The binder covers a largely helical face of its target, a RelE/ParE family toxin from a type II toxin-antitoxin system of Actinomycetes. Acidic side chains run along this surface, beside a patch of hydrophobic ones. The binder is a nanobody that meets it with the CDR2 and CDR3 loops.

Target sequence: MTLNVRYHPEALAELRAGVAWYEDRGAGLGDRFEGAVDEVIDTVLEWPELGAIWPGWDSIPVVRSRRVAGFPYRLVYLVQPAELVVLALAHDKRLPGYWRERAGA

Starting nanobody: QVQLVESGGGVVQPGRSLRLSCAASGFTISLKSVGWYRQAPGKQRELVASIKKRFGRINYADSVKGRFTISRDNSKNTMYLQMNSLKPEDTAVYYCATFTYNSSSGSHYYHWGQGTQVTVSS

Numbering is sequential along each chain and follows no antibody scheme. At the start, the binder's K52, K53, R54 and R57 form salt bridges along the target's D31, E34, D38 and D42. Binder F55 lies against the hydrophobic patch, while Y101 and S103 reach in from CDR3. However plausible they look, all structures and binding effects here are computed, not measured.

## Round 1

How would R57Y with Y101A change the interaction with the target? It is predicted to weaken it greatly.

In CDR2, R57 pairs with target D31 and E34 and rests against V19. In CDR3, Y101 covers target R32, G35 and A36. The variant cannot be placed with confidence. Losing either the charge or the ring could be responsible, and the starting design remains the current lead.

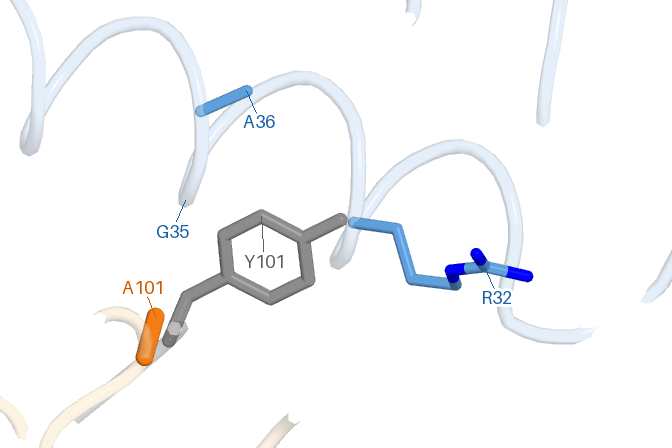
Y101A is overlaid on the earlier pose near target R32, G35 and A36, with the old side chain gray, the new one orange and target residues blue. These views use one predicted model apiece and draw its polar contacts as dashes; the text goes by what most predictions agree on, which may be fewer bonds.

## Round 2

Do S103R and G106W leave binding unchanged? No, predicted binding drops sharply.

Both sit in CDR3, where S103 hydrogen-bonds to target E39 and G106 only grazes target R32. No reliable bound structure emerges, perhaps because bulky side chains crowd places that held small ones. Neither edit is kept.

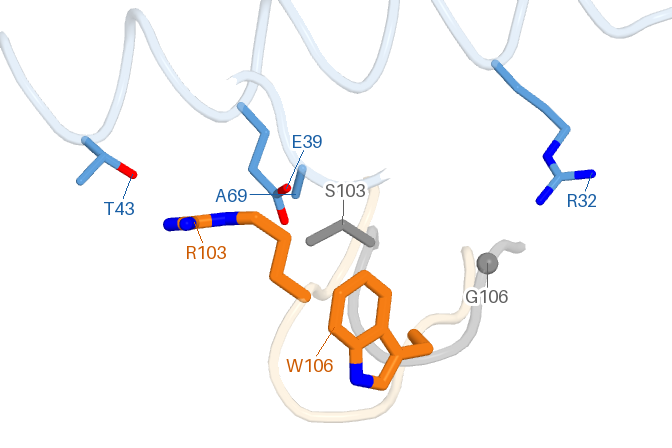
S103R and G106W are overlaid on the earlier pose near target R32 and E39.

## Round 3

Before F55S and N102K go on the order sheet, do they hurt binding? No, they are predicted to help, and the variant becomes the current lead.

In CDR2, F55 lies against target Y7, L12, L15 and E34; serine trades that packing for a hydrogen bond to E34. Binder R54 gains contact with target V5 and a hydrogen bond to the backbone of target D38, while binder K52 loses its salt bridge to E34. CDR3 position 102 only brushes target E39, before and after. The smaller serine may let CDR2 settle differently, but added positive charge near an acidic surface could also contribute.

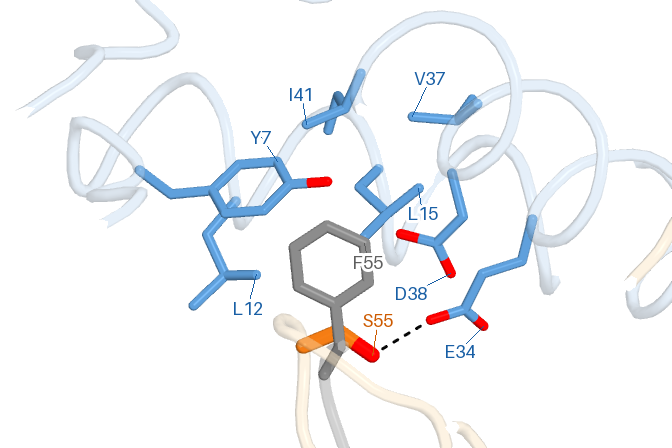
F55S is shown with target Y7, L12, L15 and E34.

## Round 4

What would R57E do to the interaction? It would weaken it severely, by prediction.

In the current lead, R57 touches target V19 and forms a salt bridge with target E34. Glutamate would face that acid with another negative charge, which probably explains why no dependable complex appears. R57 stays.

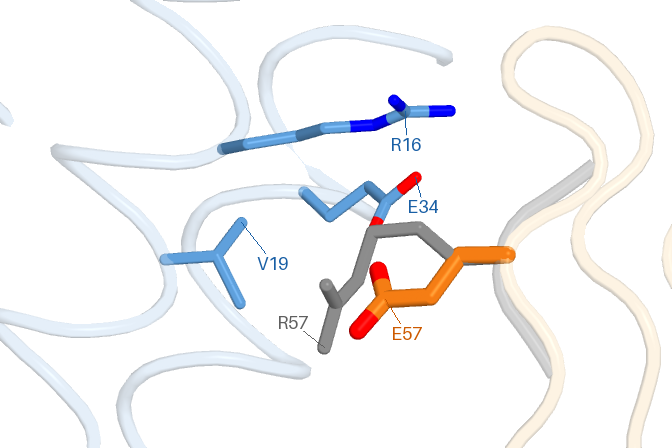
R57E is overlaid on the earlier pose beside target R16, V19 and E34.

## Round 5

Is binding the same after R54K and S103Y? No, it is expected to fall a long way.

R54 lies against target V5 and I41 and bridges to D38 and D42, while S103 holds target E39. The variant has no clear placement. Lysine keeps the charge but not arginine's broad hydrogen-bonding tip, and tyrosine may be too large at 103. Either could be the cause, and both are dropped.

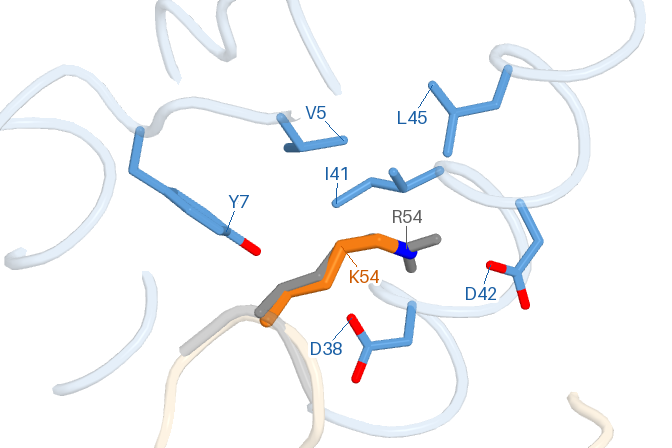
R54K is overlaid on the earlier pose among target V5, D38, I41 and D42.

## Round 6

Would ordering K52R with S103K cost any binding? Yes, predicted binding suffers badly.

K52, in CDR2, engages both the charge and the backbone of target D31 and leans on target E34. Arginine preserves that charge, whereas lysine at 103 replaces the small hydroxyl partner of target E39. With no trustworthy structure for the variant, this round alone cannot separate the effects. The current lead stands.

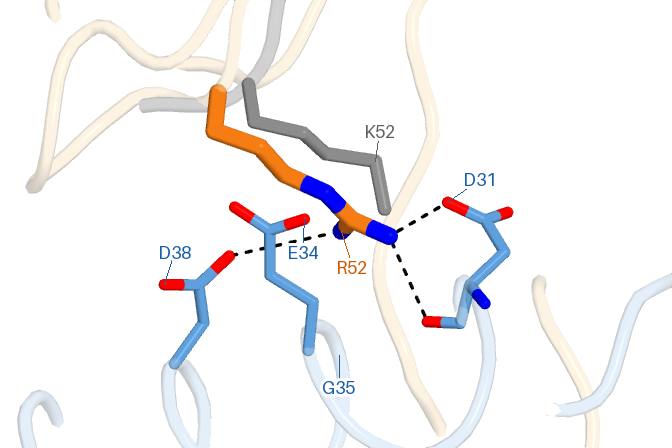
K52R is shown with target D31, E34 and D38.

## Round 7

How would R54A with H108A alter the interaction? The modelled interaction becomes far weaker.

Alanine at 54 cannot reproduce arginine's salt bridges to target D38 and D42. H108, in CDR3, makes only glancing contact with target D31. That makes R54A the likelier cause, though it is not tested alone and the variant's position is uncertain. Neither edit carries forward.

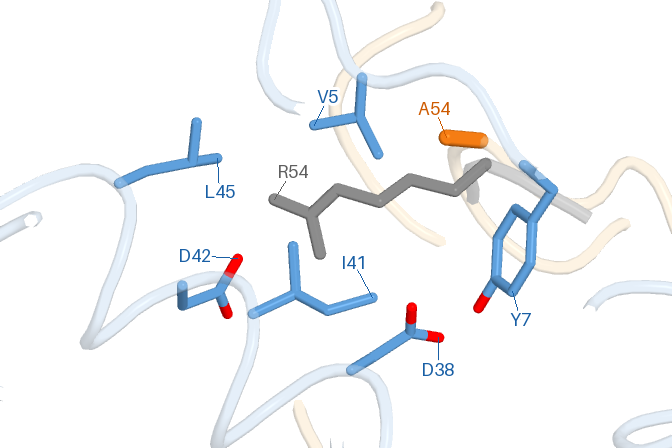
R54A is overlaid on the earlier pose near target V5, D38, I41 and D42.

## Round 8

Does S55D leave binding as it is? No, computed binding goes down steeply.

S55 hydrogen-bonds to target E34. Aspartate normally cannot donate such a bond and would bring a like charge to that acid, a plausible reason why no convincing complex forms. S55 is retained.

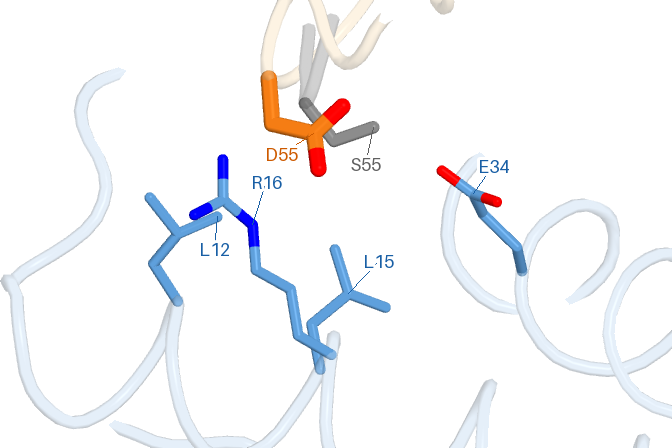
S55D is shown with target L12, L15, R16 and E34.

## Round 9

Before K52V is ordered, does it harm binding? Yes, the predicted harm is large.

Valine is short and uncharged, so it can replace neither lysine's salt bridge to target D31 nor its hydrogen bond to that residue's backbone. The variant finds no settled position, suggesting that these contacts anchor CDR2. The edit is dropped.

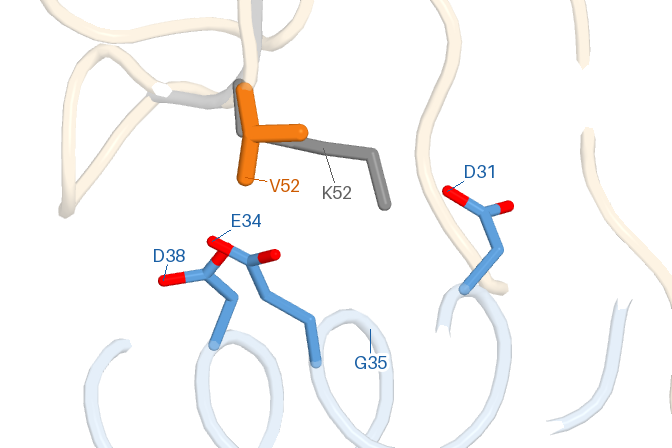
K52V is overlaid on the earlier pose beside target D31 and E34.

## Round 10

How would K52H and Y101V together affect the interaction? They are expected to weaken it greatly.

Histidine is shorter than lysine and mostly neutral, so it may fail to hold target D31. Valine offers much less surface than tyrosine to lay over target R32, G35 and A36. No reliable structure shows which loss matters more, and the current lead is unchanged.

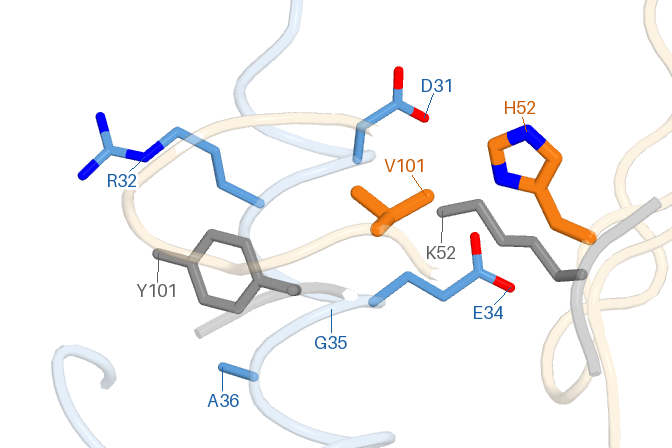
K52H and Y101V are shown with target D31, R32, E34, G35 and A36.

## Round 11

Does binding hold steady with K52S and G106K? No, it falls heavily in the prediction.

Serine removes the charge facing target D31. Lysine at 106 supplies one elsewhere, but beside target R32, which may repel it. The bound arrangement is unresolved, and both edits are set aside.

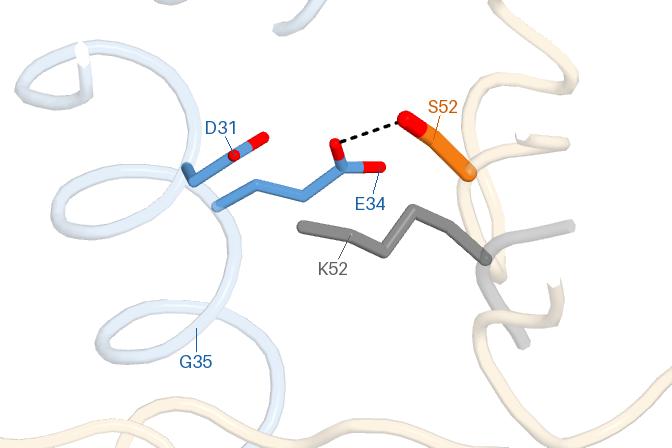
K52S is shown with target D31, E34 and G35.

## Round 12

If S103E goes on the order sheet, does binding suffer? Yes, predicted binding is far worse.

Glutamate keeps the backbone hydrogen bond to target E39 and gains a salt bridge with target R32, but loses serine's other hydrogen bond to E39. The new pairing apparently does not repay swapping a small hydroxyl for a larger acid next to E39. S103 stays.

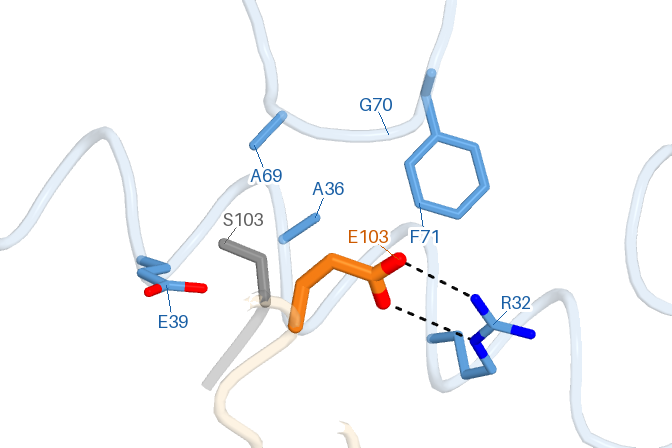
S103E is shown with target R32, A36 and E39.

## Round 13

How would K52E change the interaction? It is computed to weaken it drastically.

The binder adopts a different pose. Instead of holding target D31, residue 52 pairs with target R66 and lies against T43 and the like-charged E39. Repulsion from the target's D31 and E34 plausibly disfavors the original arrangement. The edit is not kept.

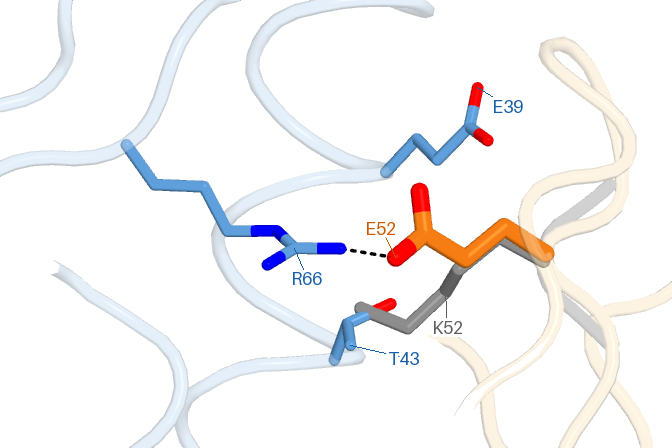
K52E is shown near target E39, T43 and R66, with the old binder overlaid on the new pose.

## Round 14

Does K52R alone leave binding unchanged? No, predicted binding goes up, making this variant the current lead.

Arginine keeps lysine's contacts with target D31 and E34 and adds a salt bridge to E34, probably because its broad charged tip can span neighboring acids. Binder H108 also settles against D31. Since K52R helps by itself, the loss in round 6 points to S103K.

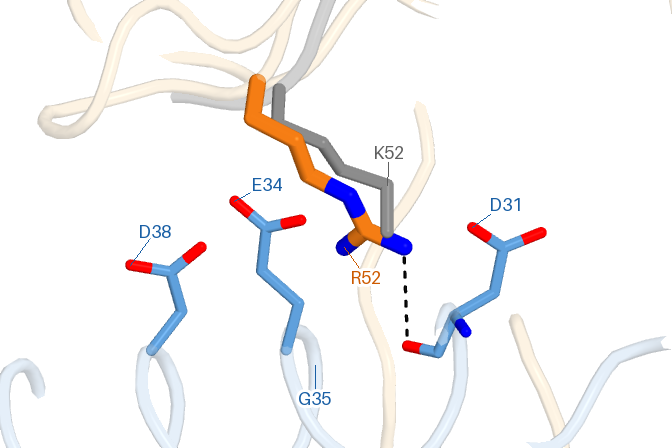
K52R is shown with target D31, E34, G35 and D38.

## Round 15

Before L31T and R54H are ordered, do they hurt binding? No, they are expected to help, and both join the current lead.

Binder position 31, in CDR1, has no lasting target contact with either side chain. H54 gives up arginine's salt bridges but lies against target V5, D38 and I41 and hydrogen-bonds to D42. Elsewhere, R52 gains a salt bridge to target D38, H108 a hydrogen bond to target D31, and S55 contact with target Y7. In exchange, S55 loses its hydrogen bonds to target R16 and E34, and K53 no longer rests on target D38.

A compact polar ring may suit this border between hydrophobic and acidic surface. An indirect effect of L31T remains possible, so neither edit earns sole credit.

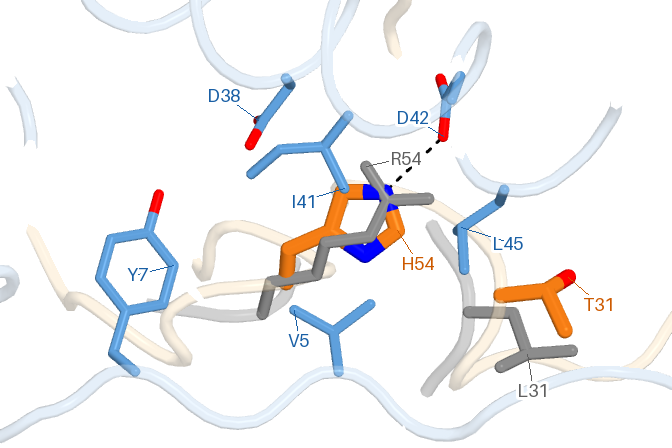
The R54H and L31T variant is shown with target V5, D38, I41 and D42.

## Round 16

What would R52N do to the interaction? It would leave the predicted interaction much weaker.

R52 now bridges target D31, E34 and D38. Asparagine can hydrogen-bond but lacks the charge and reach, and the variant cannot be docked with any certainty. Polarity alone seems insufficient, so R52 stays.

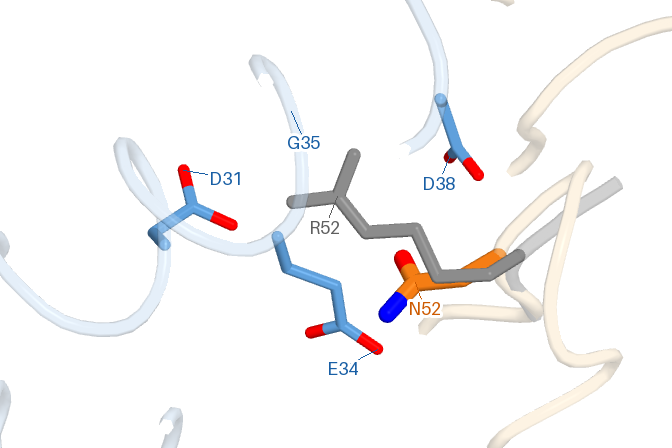
R52N is overlaid on the earlier pose beside target D31, E34 and D38.

## Round 17

Is binding unaffected by K53W with H108K? No, modelled binding declines sharply.

In CDR2, W53 exchanges lysine's salt bridge to target D42 for packing against V5, I41 and L45. K108 forms a salt bridge with target D31 in place of histidine's hydrogen bond and packing. Binder H54 shifts its hydrogen bonding from target D42 to Y7 and D38, R57 gains contact with target R16, and R52 loses its bond to the backbone of target D31. The new contacts apparently cannot offset those lost at D42 and D31, though the blame cannot be divided between the edits. Both are dropped.

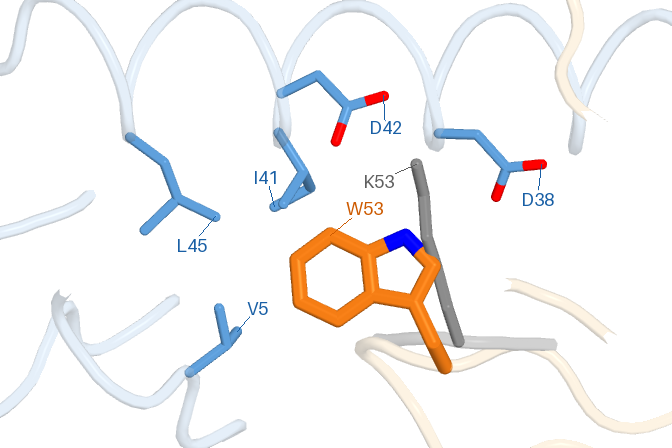
K53W is shown with target V5, I41, D42 and L45.

## Round 18

Would putting R52L and K102E on the order sheet hurt binding? Yes, the predicted loss is severe.

Leucine cannot make arginine's salt bridges to target D31, E34 and D38, and glutamate at 102 puts an acid where lysine skims target E39. Both plausibly worsen the charge match, and no credible complex results. The current lead stands.

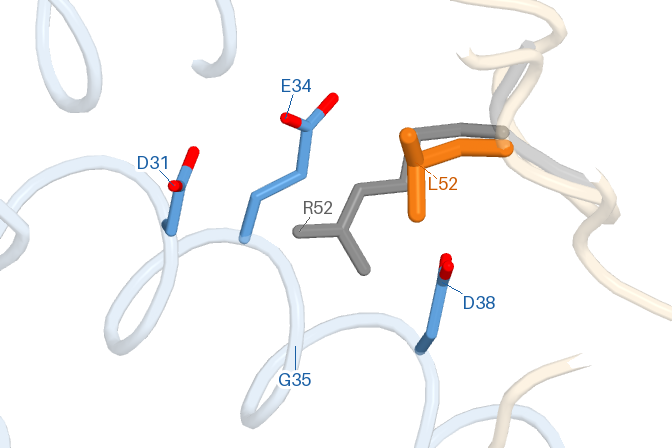
R52L is shown with target D31, E34 and D38.

## What the target favors

The best design of the series comes from round 15. It carries L31T, K52R, R54H, F55S and N102K, has a confidently modelled interface, and is predicted to bind far better than the start.

Its sequence: QVQLVESGGGVVQPGRSLRLSCAASGFTISTKSVGWYRQAPGKQRELVASIRKHSGRINYADSVKGRFTISRDNSKNTMYLQMNSLKPEDTAVYYCATFTYKSSSGSHYYHWGQGTQVTVSS

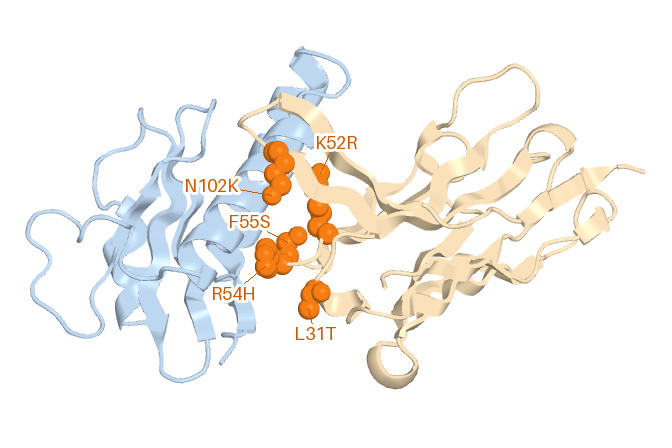
The whole final complex is shown with the target pale blue, the binder pale orange and side chains that differ from the start as orange spheres.

The predictions favor long, positive CDR2 side chains along the target's acidic helix. The clearest case is binder position 52, where arginine outranks lysine and reaches target D31, E34 and D38. R57 pairs with target E34, and K53 with target D42. At the hydrophobic border, histidine at 54 and serine at 55 are favored, though each is introduced alongside another edit.

In CDR3, the predictions favor a small hydrogen-bonding serine at 103, facing target E39. They also support keeping the Y101 ring over target R32, G35 and A36, and H108 against target D31, on the weaker evidence of paired edits. They argue against acids at binder positions 52, 55, 57 and 103, neutral replacements at 52, and larger side chains at 103, even where such an edit offers a new contact.